# Minibinder designs against a clostridial metallopeptidase family protein

Target, a metallopeptidase family protein from Clostridia: MDAFPSINEILEILNEIAEEIPGEFFRRLNKGIILLPDYKLHKNSKDPNKLYVMGEYSSDITGRQIRIYYGSLKKVYHDMPLEILKVKLKDVLLHEFTHHLESLAGENNLEIKDATALAKYMENDF

Starting binder: EVEFFIFPGGVRLEADGRRIRAYVNGEEVDPDDLLAELAAEGERDPLVADLYRSFRDVLRELRRAQ

Co-folded model of the target and the binder:
Amino acid sequence: MDAFPSINEILEILNEIAEEIPGEFFRRLNKGIILLPDYKLHKNSKDPNKLYVMGEYSSDITGRQIRIYYGSLKKVYHDMPLEILKVKLKDVLLHEFTHHLESLAGENNLEIKDATALAKYMENDF
Amino acid sequence: EVEFFIFPGGVRLEADGRRIRAYVNGEEVDPDDLLAELAAEGERDPLVADLYRSFRDVLRELRRAQ
Repeated sequence: MDAFPSINEILEILNEIAEEIPGEFFRRLNKGIILLPDYKLHKNSKDPNKLYVMGEYSSDITGRQIRIYYGSLKKVYHDMPLEILKVKLKDVLLHEFTHHLESLAGENNLEIKDATALAKYMENDF
Repeated sequence: EVEFFIFPGGVRLEADGRRIRAYVNGEEVDPDDLLAELAAEGERDPLVADLYRSFRDVLRELRRAQ
């Protein structure tokens, strides 16, 4: 029973993590968090040492979105025990939320307290 | 081919190129009923107002694509 979790199992883990994130951090994240089945390679990726993009933050004229690549997670974490995988998924998601809050702060006169609150939340992760 | 969209409050959308499904806390709901509930609750809660707009925008985009 060592197979990497299904995309639906990863979705459930991501849902649980998202419920722990304060709702204020979803402000202006108008395209939400999308879980995609594919993998994505970093633009500087070179064989044989491929660089997989597991999460990314997108901000353009169509909106703001956090993207999570199931295929990339599988490639990078295929042998990882489930409890460790959950910690890694939380790290990936929170990293992208940091980019989101930094982007909002850099775009206009946003309150610095939102970015500070996320950084403090991430420090208290254990 | 299935894409999953995660929102706060246990809200989710799934799209597989043929159907769009909405869920609240794991239970499938009608997307238009949920949209109406979020709009009404958003009148009293700014966080839900943000959720309403996000859910509305993604739902519109998915419907245009299918």

All structures here were predicted, and every change in binding is a computational model's judgment of those structures, not a measurement.

## Design 1: I6P

The swap I6P was strongly disfavored by the calculation. In the binder's first strand, I6 had packed against target L11, L14 and I33 and formed a backbone hydrogen bond with I33. With proline, no reliable binding pose emerged. Proline lacks an amide hydrogen and distorts strands, so it probably upset both pairing and packing.

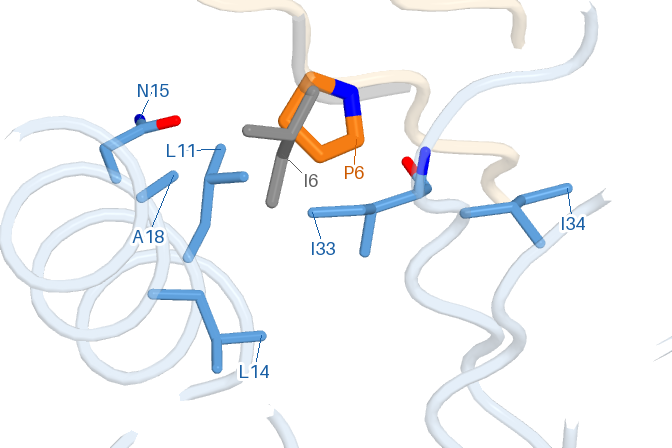
I6P laid onto the parent's pose near target L11, L14 and I33, with the old side chain gray, the new one orange and target residues blue. Dashes in these pictures mark polar contacts in a single prediction; the discussion ignores those that don't recur across predictions.

## Design 2: F5K

By the score, F5K was far inferior to the parent. Binder F5, in the first strand, had rested on target I34, and the lysine variant could not be placed with confidence. A flexible, charged side chain was likely a poor cover for that hydrophobic strand residue.

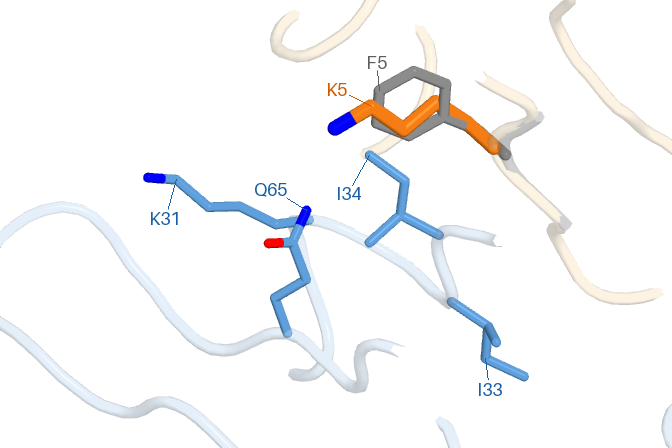
F5K beside target K31, I33, I34 and Q65.

## Design 3: F5L and R12K

Together, F5L and R12K were heavily disfavored by the calculation. Binder F5 had contacted target I34, while R12, in the second strand, had lain against target L11 and N15. Although the swaps preserved hydrophobicity and charge respectively, the pose became uncertain. The flat ring or the guanidinium group may have mattered, but the pair could not separate them.

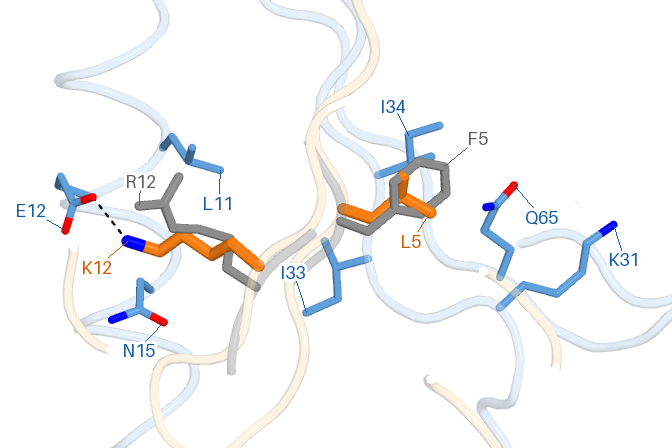
F5L and R12K with target L11, N15 and I34.

## Design 4: S54K

S54K gave a design far inferior by the score. From the binder's second helix, S54 had hydrogen-bonded to the backbone of target L29 and N30 and packed against N30. Lysine left no dependable pose. Its long, positive side chain may have been ill suited to a loop already carrying target R27, R28 and K31.

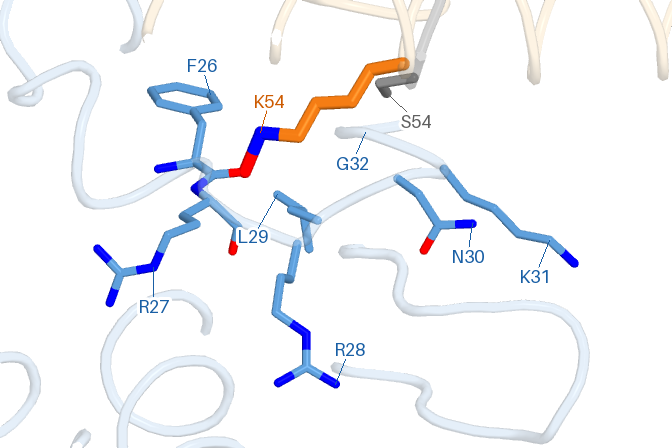
S54K against the target loop around L29, N30 and K31.

## Design 5: E3H

The calculation favored E3H, which became the new parent. Near the start of the binder's first strand, histidine touched target I34 and L36, just as glutamate had. The unchanged partners did not explain the gain, though a mostly neutral ring plausibly suited these hydrophobic residues better than a carboxylate.

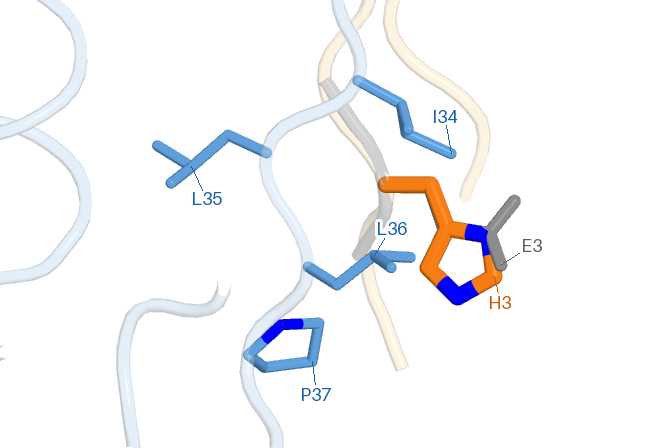
E3H beside target I34, L35, L36 and P37.

## Design 6: P8Y

P8Y was far superior by the score and was carried forward. At the end of the binder's first strand, proline had touched only target F26, whereas tyrosine covered both F26 and G23. A glycine leaves an exposed patch of helix on which a ring can lie, which may account for the gain.

Other contacts shifted too. Binder F7 met target G32, binder L47 met target R27, and binder D50 hydrogen-bonded to the backbone of target R28. Binder S54 gave up its bond to target L29.

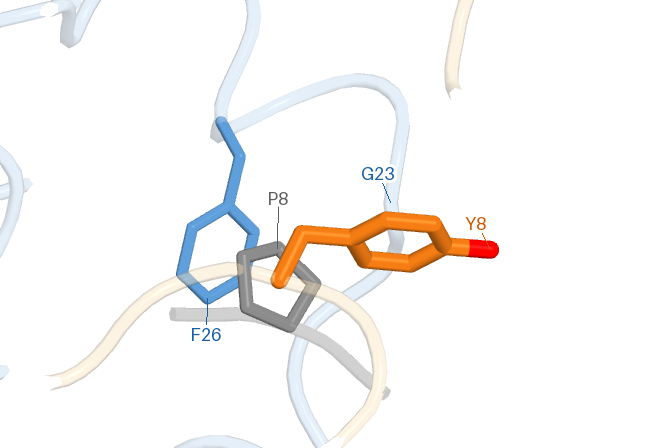
P8Y next to target G23 and F26.

## Design 7: E1P and F7W

The pair E1P and F7W was disfavored by the calculation. Binder E1 had sat near the like charge of target D38, and proline only grazed target P37. In the first strand, tryptophan kept the contact F7 had made with target G32. Binder L47 lost target R27, while S54 regained its bond to target L29. The larger ring may have nudged the binder, though neither swap was tested alone.

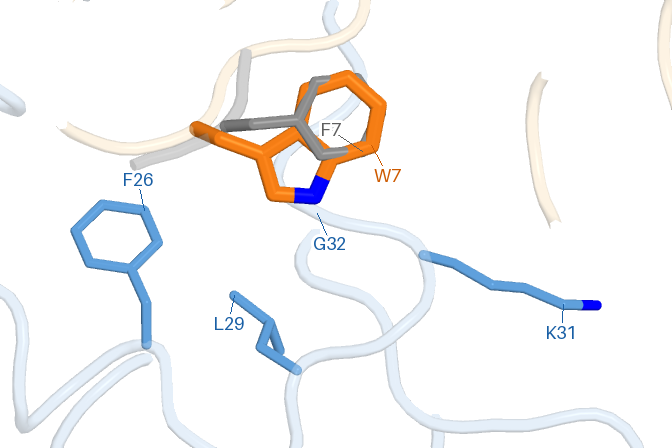
F7W near target F26, L29, K31 and G32.

## Design 8: E1S

E1S was about level with the parent by the score and was not kept. Serine removed the negative side chain near target D38 and only brushed target P37. Repulsion at this loose end of the binder apparently cost little.

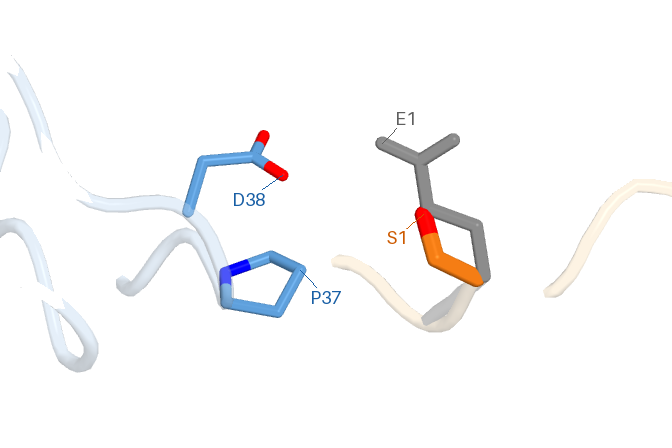
E1S near target P37 and D38.

## Design 9: F5Y and G9N

Combining F5Y with G9N produced a design superior by the score, and it became the parent. Binder Y5 packed on target I34 as phenylalanine had, keeping the ring and adding a hydroxyl. Position 9, in the loop after the first strand, made no lasting target contact as either residue. The contacts did not reveal which swap helped or why.

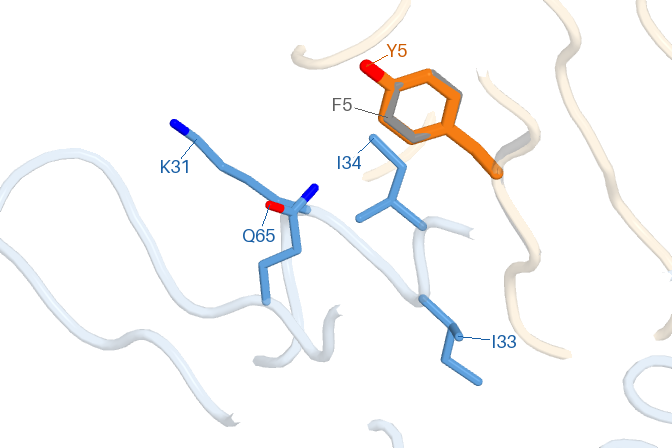
F5Y beside target K31, I33, I34 and Q65.

## Design 10: V2F

The calculation disfavored V2F. In the binder's N-terminal loop, valine had only skimmed target L35 and P37, and phenylalanine did the same. The extra hydrophobic surface found no real packing, but the contacts offered no clear reason for the decline.

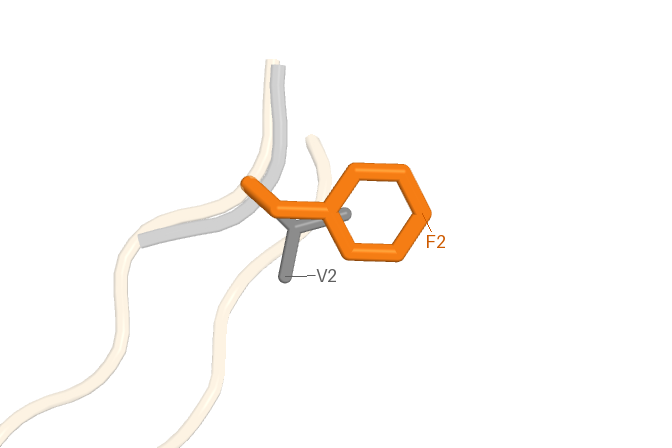
V2F, with no target residue close enough to be drawn.

## Design 11: Y5D

With Y5D, the design was far inferior by the score. Binder Y5 had covered target I34, and aspartate yielded no trustworthy pose. Short, charged and poor at forming strands, it probably could not replace the ring. Both charges had now fared badly as single swaps here.

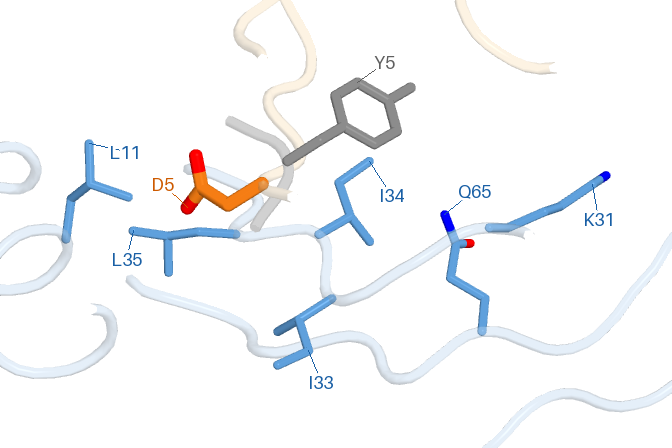
Y5D laid onto the parent's pose near target I33, I34 and L35.

## Design 12: I6D

I6D was sharply disfavored by the calculation. In this parent, binder I6 packed against target L11, L14, N15 and I33, with its backbone bonded to I33. The variant had no convincing pose. Unlike proline, aspartate retains the amide hydrogen, which suggested that a hydrophobic side chain mattered as well in this largely nonpolar site.

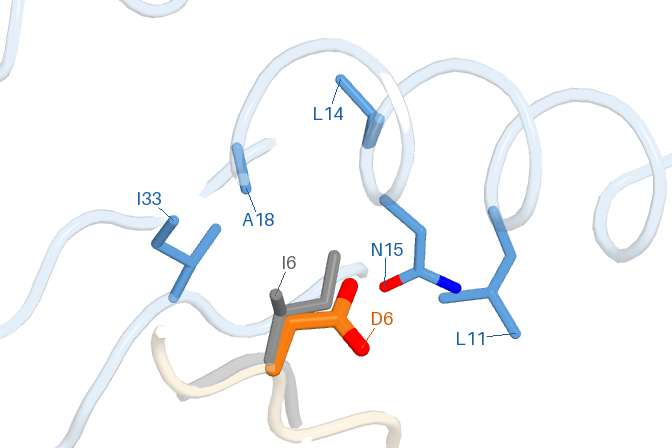
I6D laid onto the parent's pose among target L11, L14, N15, A18 and I33.

## Design 13: I6H and D50I

The score ranked I6H with D50I as far inferior. Binder I6 had fitted between the target's helix and strand. D50, in the binder's second helix, had touched target R27 and hydrogen-bonded to the backbone of target R28. No secure pose remained. Histidine brought polarity to a greasy site and isoleucine removed a hydrogen-bonding side chain, so either could have been responsible.

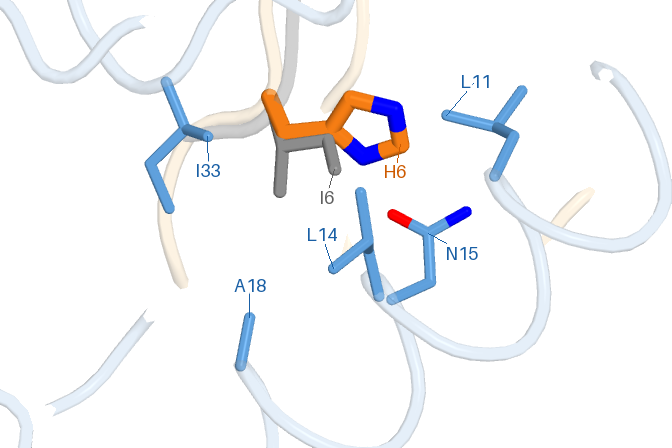
I6H laid onto the parent's pose near target L11, L14 and I33.

## Design 14: D50Y

D50Y was inferior to the parent by the score. Tyrosine still packed on target R27 but lost aspartate's hydrogen bond to the target R28 backbone. Binder S54 recovered its bond to target L29, evidently without making up the difference. A short, negative side chain seemed the better match for this arginine-bearing loop.

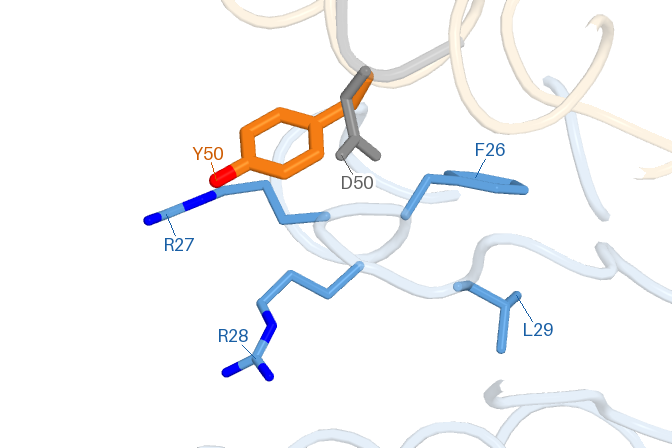
D50Y beside target F26, R27, R28 and L29.

## Design 15: F4V

The calculation strongly disfavored F4V. From the binder's first strand, F4 had reached target I7, L11 and L35. Valine kept the backbone hydrogen bond to L35 but packed only on L11, and binder I6 also lost target L14 and N15. Strand pairing thus survived, while the smaller side chain apparently left the hydrophobic site underfilled and loosened the neighboring packing.

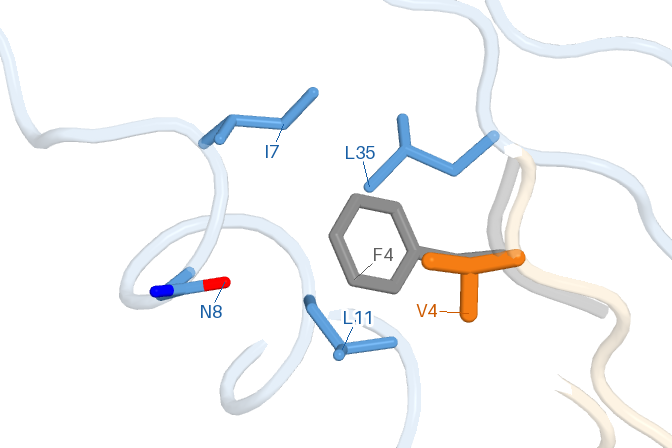
F4V with target I7, N8, L11 and L35.

## Design 16: F7Y

F7Y proved far inferior by the score. Binder F7 had lain on target G32, and tyrosine kept that contact while adding target K31. The contacts alone did not explain so large a drop. The hydroxyl may have been crowded or poorly solvated against the loop, consistent with the decline when tryptophan occupied this position alongside E1P.

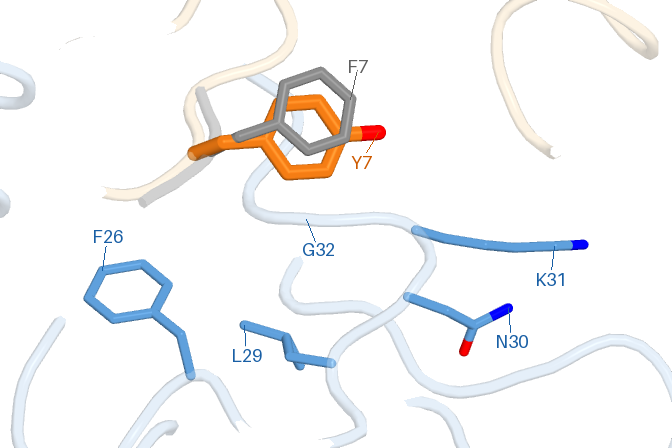
F7Y near target F26, L29, K31 and G32.

## Design 17: Y5R and I6F

Y5R and I6F together were heavily disfavored by the calculation. Binder Y5 had packed on target I34, and I6 on target L11, L14, N15 and I33, but the variant's placement was unreliable. Arginine put a charge back at position 5, which could have been enough. Phenylalanine may also have been too bulky for position 6, though that was not tested separately.

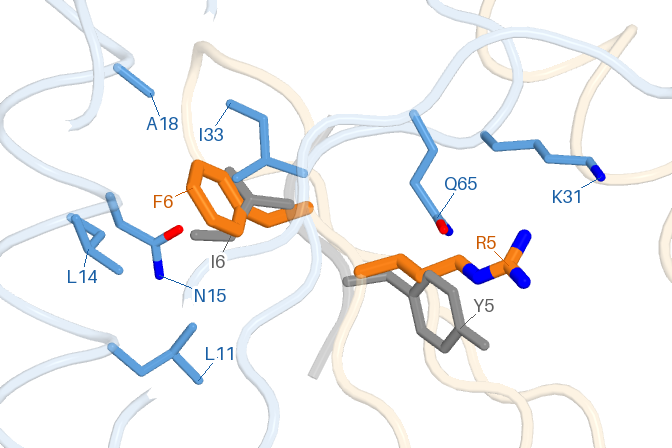
Y5R and I6F near target L11, L14, K31, I33 and Q65.

## Design 18: Y5V and S54H

By the score, the design carrying Y5V and S54H was inferior. Valine lost tyrosine's packing on target I34 and only grazed target K31, G32 and I33. Histidine kept serine's contact with target N30 and added target R28. Meanwhile binder H3, F7 and D50 lost their packing on target L36, G32 and R27, respectively. The interface seemed to loosen on both the strand and the helix, and neither swap could be singled out.

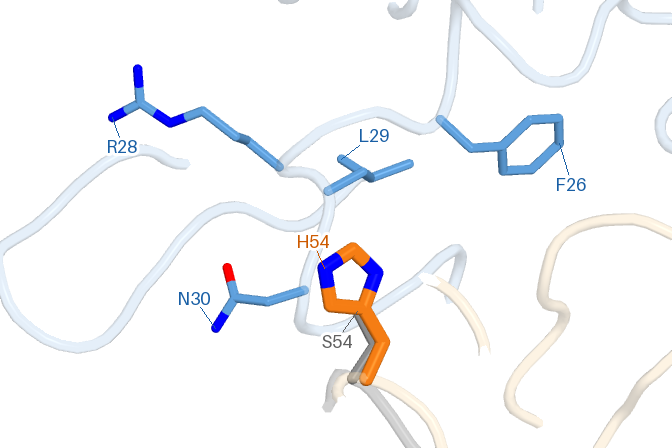
S54H beside target F26, R28, L29 and N30.

## Design 19: E14S

E14S was disfavored by the calculation. In the binder's second strand, E14 had only brushed target L11, and serine made no persistent target contact. Binder R12 gained a salt bridge to target E12, yet this brought no net benefit. The contacts left the result unexplained, although glutamate may have helped organize the binder's own sheet.

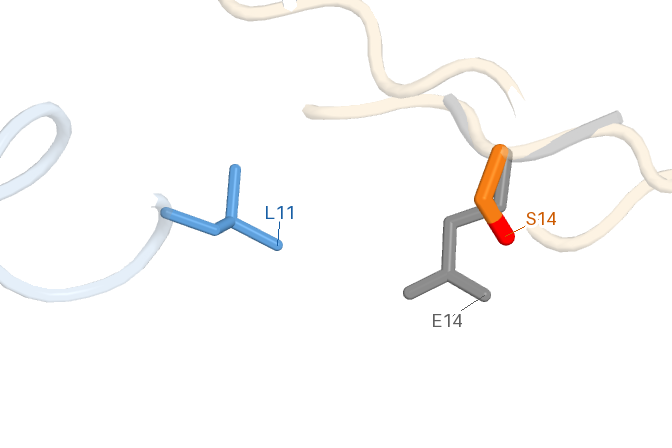
E14S near target L11.

## The best design

Design 9 stood as the best overall, carrying E3H, F5Y, P8Y and G9N. It was far superior to the starting binder by the score, and its interface was predicted with confidence.

Final binder: EVHFYIFYNGVRLEADGRRIRAYVNGEEVDPDDLLAELAAEGERDPLVADLYRSFRDVLRELRRAQ

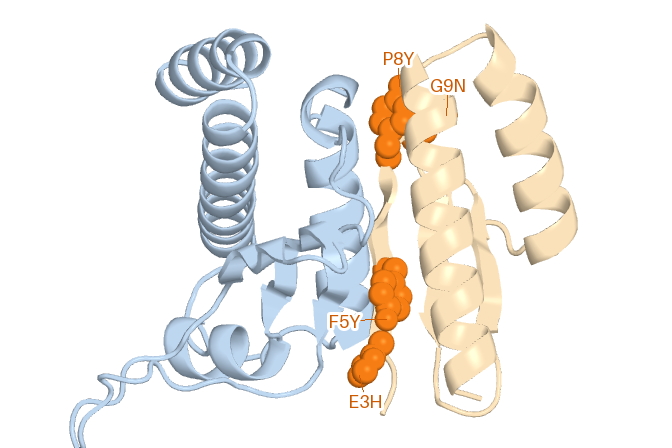
The final complex, with the target pale blue, the binder pale orange and the side chains changed from the start as orange spheres.

## What this target wants from a binder

The predictions favored a binder strand paired with the target's strand through backbone hydrogen bonds, from binder F4 to target L35 and from binder I6 to target I33. Position 4 needed a large hydrophobic side chain spanning target I7, L11 and L35. Position 6 did best with isoleucine against target L11, L14 and I33.

Rings were favored along the rest of the binder strand: histidine at 3 over target I34 and L36, phenylalanine or tyrosine at 5 over I34, phenylalanine at 7 on G32, and tyrosine at 8 across G23 and F26. P8Y gave the largest predicted gain.

The binder's second helix held the target loop from R27 to K31, using L47, D50, S54 and V58. Short polar side chains were preferred at 50 and 54, though L47 and V58 were never varied. Binder R12 lay against target L11 and N15, and was changed only in a pair.

The calculations argued against charge at binder position 5, proline or aspartate at 6, shrinking F4, enlarging F7, tyrosine at 50 and lysine at 54. Swaps at the fringe, at binder positions 1, 2 and 14, brought no predicted gain, even when they removed a repulsion or created a salt bridge.